Fitting an antibody to a sulfur carrier protein

How does an antibody hold a surface that mixes oily side chains, scattered charges and a glycine-rich tail offering little but backbone? That is the problem posed by this site on the molybdopterin synthase sulfur carrier subunit. Every structure and outcome here comes from computation, and no affinity has been measured.

The target: MQINVIFFGVLSDVVGKNMLTIQDTDNMTDLKRKLITNYPDLIDYTYRMAVNQQMVEDNHRLFDNDIVAIMPPFAGG

The starting antibody variable domains: VH: EVQLVQSGAEVKKPGSSVKVSCKASGYDFTKQFMHWVRQAPGQSLEWIGYIVPKDSRTDYNQKFKNRATLTVDNPTNTAYMELSSLRSEDTAFYYCVNDVNYKEYWGQGTLVTVSS VL: DIQLTQSPSTLSASVGDRVTITCRASESKDEYSYTIRTWFQQKPGKAPKLLMYATNYLQSGVPSRFSGSGSGTEFTLTISSLQPDDFATYYCQQISQDGSSFGQGTKVEVK

Folding the sequences together gives this model.
């Protein structure tokens, strides 16, 4: 199972890239854990997560090729 | 309680520069990015850029990239926005804005007037 | 770059009316683009207030009479029953990895 992650605004600078792919995850809690493990600087910031352009909760189920956007709470480019 | 308090209004001549300050309190200044946004009177909003206080990383709207400079002074919890080569079109309210615990906070705005 | 056009520019309404504000992007994003659509409310002499995020997600403290929808090149903000506190100017925003744009604003005023 493959999930596409896109970083918006300031968070792309924190991670050092605009996009990446995460394997073997099927829910937002596990995705979030893998992101923090690989990019620990994210733990110091607040951010919101959307799946396929809609806001979701931590236990949201993920499906193959879903697009997850990681963005600051304040919307800016 | 989170507060963002900006410096006072300024009147500037074309070709000069302005530096607006934004003093933050009520949260850990180094943990949140500081954004700058402007709004010309009666017009819409424009995003200028942000700064990461922890390490002073910045990103700018391409429109402002060559004229705007964002800085911080971490000991005083103060962010600064400098805009150079001012022209009449730069007349606007300039706001600092952040988000703390999923709640946005705006400075009170600083009117910069550029007149010949 | 993508321009956003709001309609109407000014809307006269009475308390209790259903109000709809439309934001239209100048071009459609292709199937690989990702956009976030946001609404702000602003009252005279005040800073803007983030009202709605990601098309239809209300910010904390925003009344449920506000709702949003949209697809393709259009998205809307709807107030199901206008209240006195809702007379304000509303701005749409669209954010992509390539940048962000704001609409020109819609003033909702007393009829």
């Amino acid at each position: 199972m493959q999930i596409n992650v896109i970083f918006f605004g300031v968070l792309s600078d924190v991670v050092g890239k605009n996009m990446l792919t995460i394997q073997d995850t099927d829910n937002m809690t596990d995705l979030k854990r893998k992101l923090i493990t690989n990019y620990p600087d994210l733990i110091d910031y607040t951010y919101r997560m959307a799946v396929n352009q809609q806001m979701v909760e931590d236990n949201h189920r993920l499906f193959d090729n879903d697009i997850v956007a990681i963005m600051p709470p304040f919307a800016g480019g | 309680e989170v507060q963002l308090v900006q410096s006072g209004a300024e009147v500037k001549k074309p070709g000069s520069s302005v530096k607006v300050s934004c003093k933050a309190s009520g949260y850990d200044f180094t943990k949140q990015f500081m954004h700058w946004v402007r709004q010309a009177p009666g017009q819409s909003l424009e995003w200028i850029g942000y700064i990461v206080p922890k390490d002073s990383r910045t990103d700018y709207n391409q429109k402002f990239k060559n004229r705007a400079t964002l800085t911080v002074d971490n000991p005083t919890n103060t962010a600064y926005m400098e805009l150079s080569s001012l022209r009449s079109e730069d007349t606007a309210f300039y706001y600092c804005v952040n988000d703390v615990n999923y709640k946005e906070y705006w400075g009170q705005g600083t009117l910069v007037t550029v007149s010949s | 770059d993508i321009q956003l056009t709001q309609s109407p520019s000014t809307l006269s309404a009475s308390v209790g009316d259903r109000v709809t504000i439309t934001c239209r992007a100048s071009e459609s994003k292709d199937e690989y683009s990702y956009t976030i659509r946001t609404w702000f409310q602003q009252k005279p002499g005040k800073a803007p207030k983030l009202l709605m995020y990601a098309t239809n997600y209300l910010q904390s403290g925003v009344p449920s009479r506000f709702s949003g929808s949209g697809s393709g090149t259009e998205f809307t903000l709807t107030i199901s029953s206008l209240q006195p506190d809702d007379f304000a100017t509303y701005y749409c925003q669209q954010i992509s990895q390539d940048g962000s744009s704001f609409g020109q604003g819609t003033k909702v005023e007393v009829k």

Numbering is sequential along each chain. Antibody positions are marked heavy or light, and all other residues belong to the target. Each mutant is built on the running best, initially the starting design.

Heavy His35 rests on Phe74, heavy Tyr50 rests on Val10, and light Thr35 grazes Gln53. What is the expected effect of heavy H35I and Y50L with light T35H?

Prediction: Binding is about the same. The isoleucine touches Pro73 and Phe74, the leucine touches Val10 and Pro72, and the histidine stays marginal. Aliphatic groups seem to be adequate substitutes for rings against these nonpolar partners.

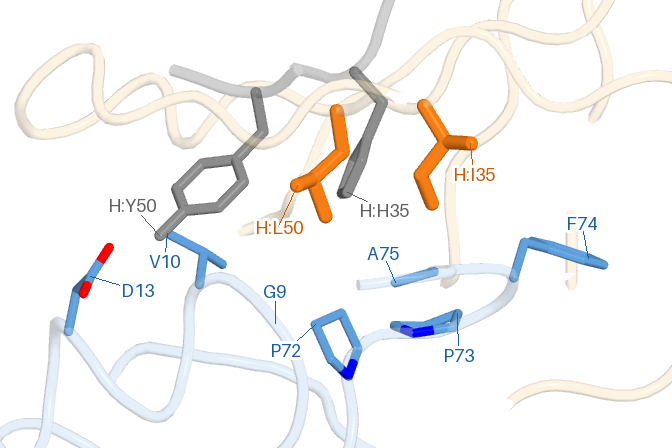
Heavy Y50L and H35I near Val10 and Phe74, with old side chains gray, new ones orange and target residues blue. In every panel, a dashed line is a polar contact in that particular model; some don't hold up in repeat predictions, and the text doesn't count them.

Heavy Tyr50 covers Val10, light Tyr57 meets Met55, and light Ser96 brushes Phe8. How does heavy Y50T with light Y57S and S96I alter recognition?

Prediction: Recognition is essentially unchanged. Each replacement keeps its partner, while heavy Arg57 reaches Asp13 and Val14, perhaps offsetting the smaller side chains.

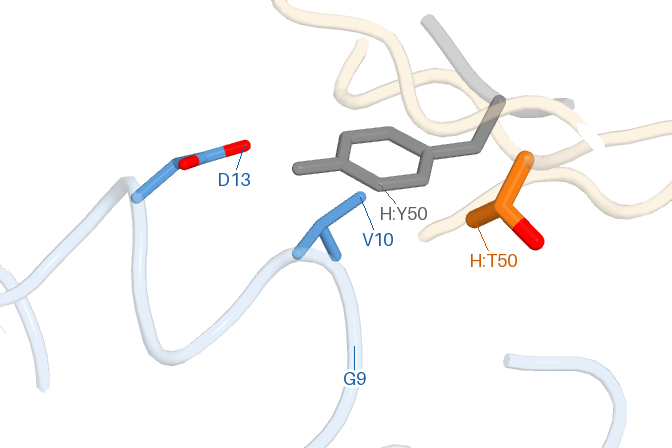
Heavy Y50T beside Gly9, Val10 and Asp13.

Light Ile95 lies against Phe8 and Ala75. True or false: the light I95T mutant binds less tightly than the running best?

Prediction: False; modelled binding is roughly equal. Threonine, also branched, keeps both contacts and hydrogen-bonds to the Ala75 backbone, though packing on Met55 and Ile6 slips elsewhere.

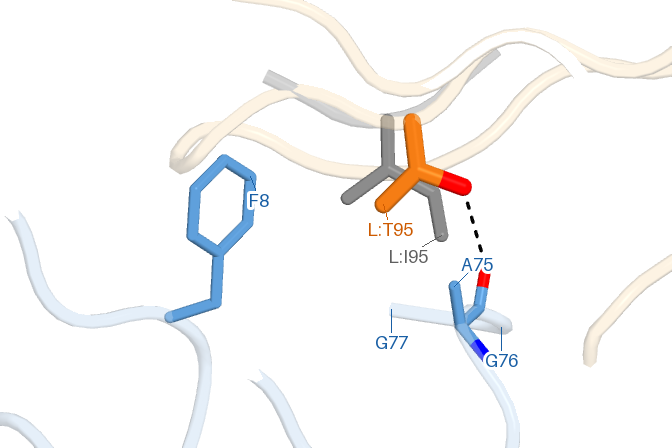
Light I95T beside Phe8 and Ala75.

Heavy Asp59 skims Gly77, while light Gln97 contacts Ile6 and Phe8 and hydrogen-bonds to the backbone of Phe7 and Asn18. What should heavy D59F with light Q97E do?

Prediction: Little change in binding is expected. Glutamate, lacking the amide donor, loses those bonds. Possibly in compensation, phenylalanine settles on Gly77 and heavy His35 bonds to the Pro73 backbone.

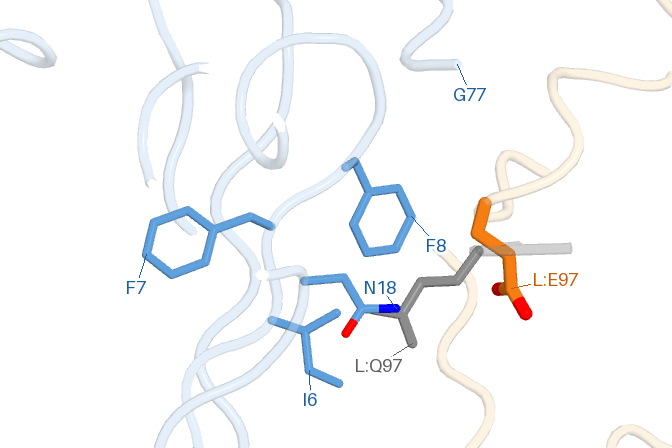
Light Q97E near Ile6, Phe7, Phe8 and Asn18.

Heavy Val52 touches Tyr45, heavy Asp99 touches Pro73, and light Tyr57 touches Met55. How does recognition respond to heavy V52L and D99Y with light Y57W?

Prediction: It stays about level. The larger residues keep their partners and the new tyrosine adds Phe74, but heavy Lys54 loses its salt bridge to Asp44. Gains and losses may cancel.

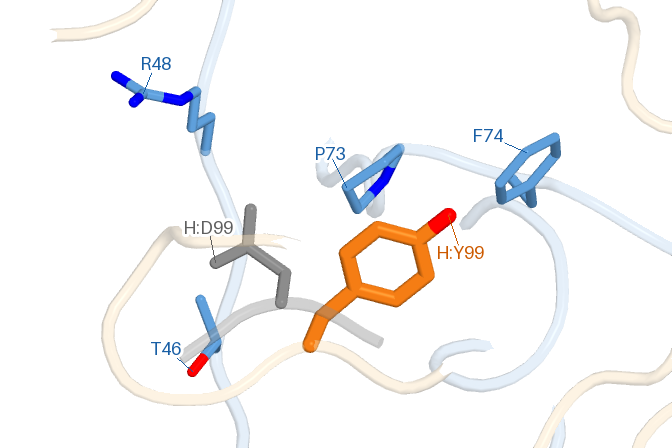
Heavy D99Y near Arg48, Pro73 and Phe74.

Heavy Tyr102 lies on Arg48 and hydrogen-bonds to it through its own backbone; heavy Gln32 and light Thr35 only graze Thr46 and Gln53, respectively. True or false: heavy Q32S and Y102Q with light T35Y weaken binding?

Prediction: False; computed binding is much the same. Glutamine gives up the packing but preserves the backbone bond, which may suffice in this pose. The other positions remain peripheral.

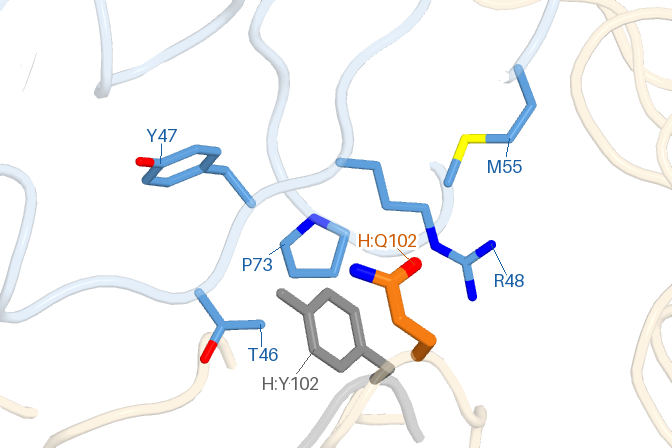
Heavy Y102Q near Arg48 and Met55.

Heavy Asp99 sits on Pro73, while heavy Asp59 and light Ser100 lie just within reach of Gly77. What effect is expected from heavy D59G and D99M with light S100H?

Prediction: Binding is expected to diminish. The mutant has no reliably modelled pose, so contacts cannot explain the decline or single out an edit.

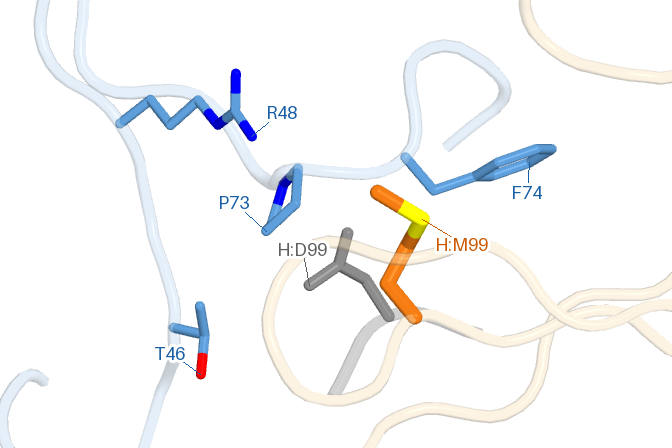
Heavy D99M near Arg48, Pro73 and Phe74.

Light Ile95 still contacts Phe8 and Ala75, and light Ser100 hardly meets Gly77. How does light I95T with S100L alter recognition?

Prediction: Recognition improves greatly, and this mutant becomes the running best. Leucine packs on Phe74, threonine keeps Phe8, and the pose shifts. Heavy His35 bonds to the Pro73 backbone, heavy Asp55 meets Tyr45, and the salt bridge to Asp44 is lost. Since light I95T alone made little difference, the likely driver is leucine's nonpolar contact with the Phe74 ring, although the edits may cooperate.

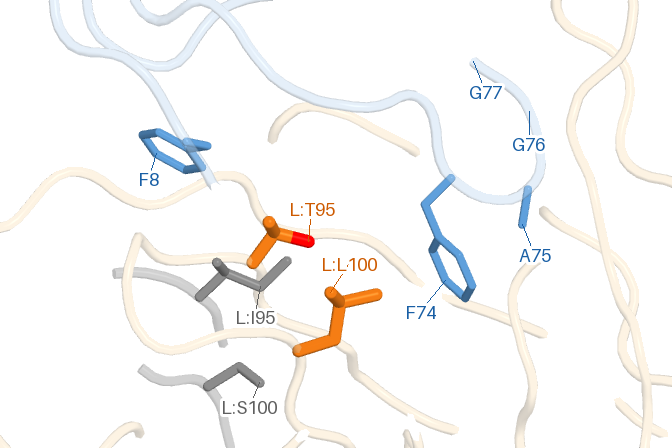
Light I95T and S100L near Phe8, Phe74 and Gly77.

Light Tyr53, a framework residue, now lies against Met55 and Gly77. True or false: light Y53F loosens binding?

Prediction: True; binding is predicted to weaken. Phenylalanine keeps Met55 but loses Gly77, and heavy Asp99 and heavy Tyr102 also lose contacts with the tail. A polar group here may suit the tail's exposed backbone.

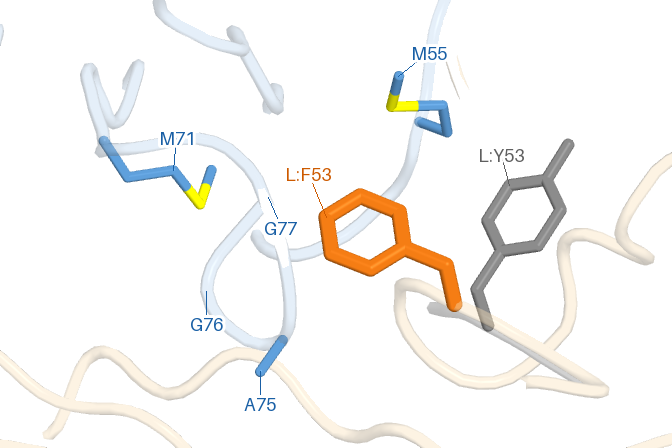
Light Y53F near Met55, Gly76 and Gly77.

Heavy Phe33 covers Val10, Pro72 and Pro73. Heavy Tyr50 contacts Val10 and Pro72 and bonds to the Val10 backbone, and heavy Tyr102 rests on Arg48 and Gly77, pairing backbones with the latter. What should heavy F33L, Y50H and Y102R do?

Prediction: Binding is expected to fall sharply. Leucine loses Val10, histidine loses the hydrogen bond, and arginine loses Gly77 while bringing positive charge close to Arg48. Repulsion is a plausible cause, but the edits cannot be separated.

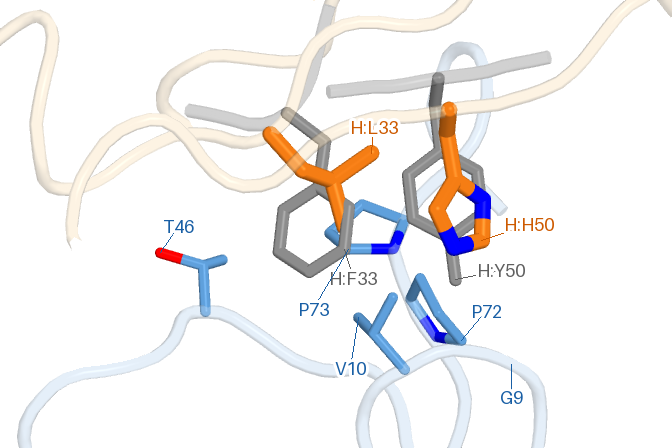
Heavy Y50H and F33L near Val10, Pro72 and Pro73.

Return to light Tyr53, against Met55 and Gly77. How does light Y53N alter recognition?

Prediction: Recognition improves, making this the running best. Asparagine touches Gly76. Elsewhere, heavy Asp99 gains Phe74, light Tyr32 gains Ile6, and light Tyr34 bonds to the Ile67 backbone. A small polar residue may suit the tail while letting neighbouring loops settle.

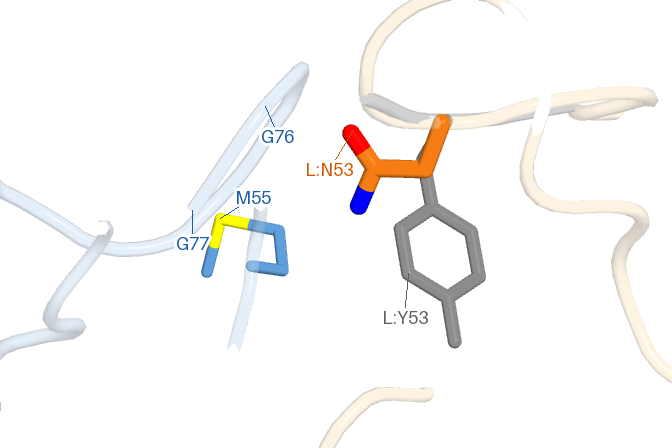
Light Y53N near Met55, Gly76 and Gly77.

Heavy Tyr102 leans on Arg48, and light Thr38 just reaches Ala75. True or false: heavy Y102W with light T38G binds less tightly?

Prediction: True; modelled binding is weaker. Tryptophan keeps Arg48, but glycine makes no lasting contact, light Thr35 loses its bonds to Gln53, and light Tyr32 leaves Ile6. Added flexibility may unsettle this light-chain loop, though either edit could be responsible.

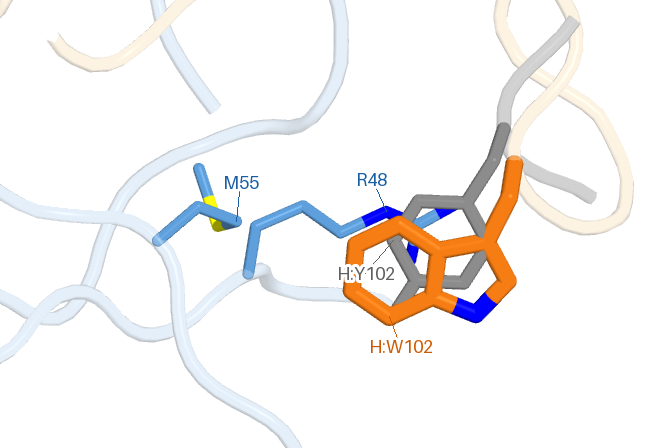
Heavy Y102W beside Arg48 and Met55.

Heavy Asp99 now forms a salt bridge with Arg48 and contacts Pro73 and Phe74. What is the expected effect of heavy D99W?

Prediction: Binding is expected to drop steeply. Tryptophan touches Arg48, Pro73 and Ala75, but cannot replace the charge pair. Tyrosine was tolerated here, among other edits, when that bridge was absent, so the acid probably matters most in the shifted pose.

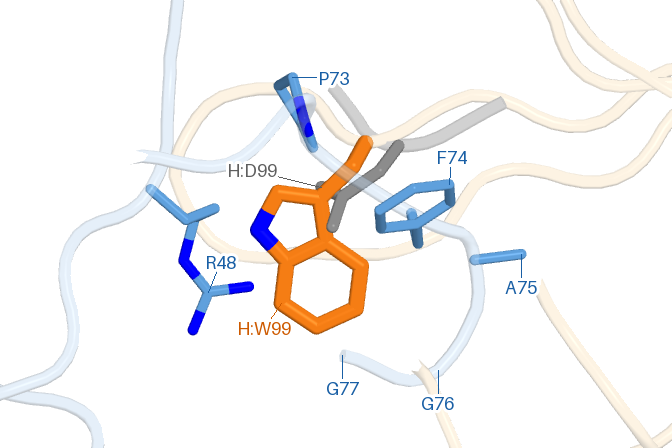
Heavy D99W near Arg48, Pro73, Phe74 and Ala75.

Heavy Arg57 lies across Val10 and Val14 and hydrogen-bonds to Tyr45, heavy Tyr102 meets Arg48, and heavy Gln32 brushes Thr46. How do heavy Q32S, R57K and Y102G alter recognition?

Prediction: Recognition worsens. Lysine retains only Val10, glycine scarcely reaches Arg48, and serine has no stable partner. Losing either the broad guanidinium group or the ring could account for it.

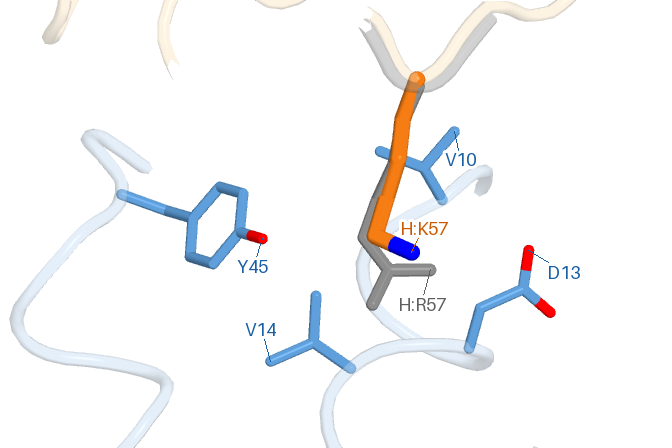
Heavy R57K near Val10, Val14 and Tyr45.

Light Tyr34 spreads over Ile6, Phe8, Asn52, Gln53, Ile67 and Ala69, with hydrogen bonds to target backbone. Light Arg37 has no steady partner, and light Asn53 touches Gly76. True or false: light Y34V, R37L and N53Y weaken binding?

Prediction: False; binding is predicted to tighten, and this is the new running best. Valine keeps Phe8, Gln53 and Ile67 without those bonds, leucine makes no steady contact, and the restored tyrosine spans Met55, Gly76 and Gly77. Light Ile36 gains Phe8 and Ala69, and light Thr55 bonds to the Gln53 backbone. The loop may fit better overall, but no edit earns the credit alone.

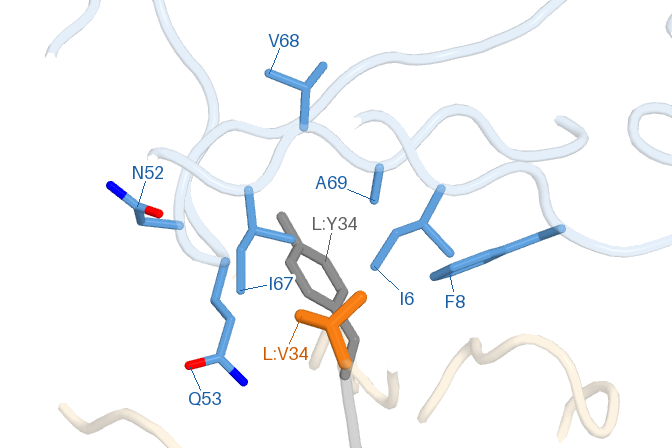
Light Y34V near Phe8, Gln53 and Ile67.

Light Thr95 contacts Phe8 and Met71. What should light T95W do to binding?

Prediction: Little effect is expected, so the edit is not kept. Tryptophan retains both partners and adds Pro72. This position apparently accepts quite different sizes as long as Phe8 is covered.

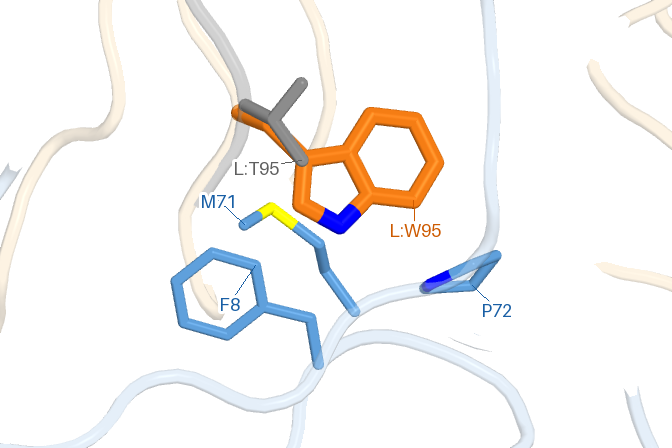
Light T95W beside Phe8, Met71 and Pro72.

Light Thr35 hydrogen-bonds through its backbone to Gln53, and light Ile36 nestles among Phe8, Gln53, Ala69 and Met71. How does light T35L with I36N alter recognition?

Prediction: Recognition becomes far worse. Leucine has no lasting contact, asparagine keeps only Met71, and light Thr55 and light Gly72 lose their bonds to Gln53. A polar amide probably suits this oily patch poorly, though light T35L may contribute.

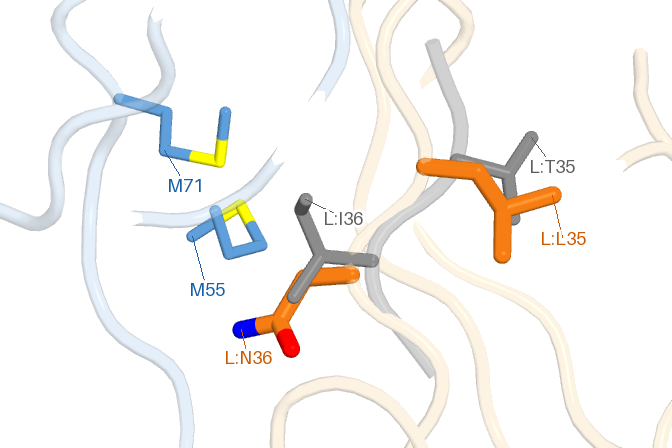
Light I36N and T35L near Met55 and Met71, with the old binder laid onto the new pose.

The best design overall carries light Y34V, R37L, I95T and S100L, with light Tyr53 restored and the heavy chain unchanged. It is predicted to bind far better than the start, with a confidently modelled interface.

Its sequence: VH: EVQLVQSGAEVKKPGSSVKVSCKASGYDFTKQFMHWVRQAPGQSLEWIGYIVPKDSRTDYNQKFKNRATLTVDNPTNTAYMELSSLRSEDTAFYYCVNDVNYKEYWGQGTLVTVSS VL: DIQLTQSPSTLSASVGDRVTITCRASESKDEYSVTILTWFQQKPGKAPKLLMYATNYLQSGVPSRFSGSGSGTEFTLTISSLQPDDFATYYCQQTSQDGLSFGQGTKVEVK

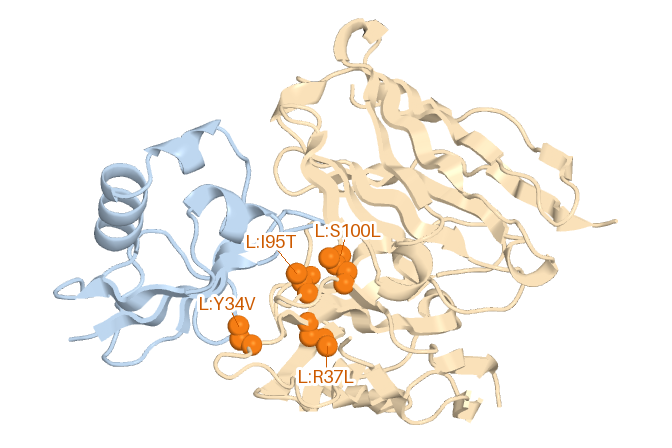
The whole final complex, with the target pale blue, the binder pale orange and side chains that differ from the start as orange spheres.

So what does this target want? The predictions favor a largely nonpolar pocket for Phe74 between the chains, lined by light Leu100, light Phe40, heavy Val37 and heavy Val97. They favor branched hydrophobic residues at light 34 and 36 against Phe8 and its neighbours, with hydrogen bonds holding Gln53. In the final pose they favor an acid at heavy 99 opposite Arg48, tyrosine at heavy 102, rings at heavy 33 and 50 over Val10 and Pro72, and arginine at heavy 57, although only the acid was tested alone. Beside the glycine tail, light 53 does better with tyrosine or asparagine than with phenylalanine, while light 95 is permissive.

The predictions argue against trading the Arg48 salt bridge for bulk and, more tentatively, against placing positive charge beside Arg48 or a polar side chain at light 36.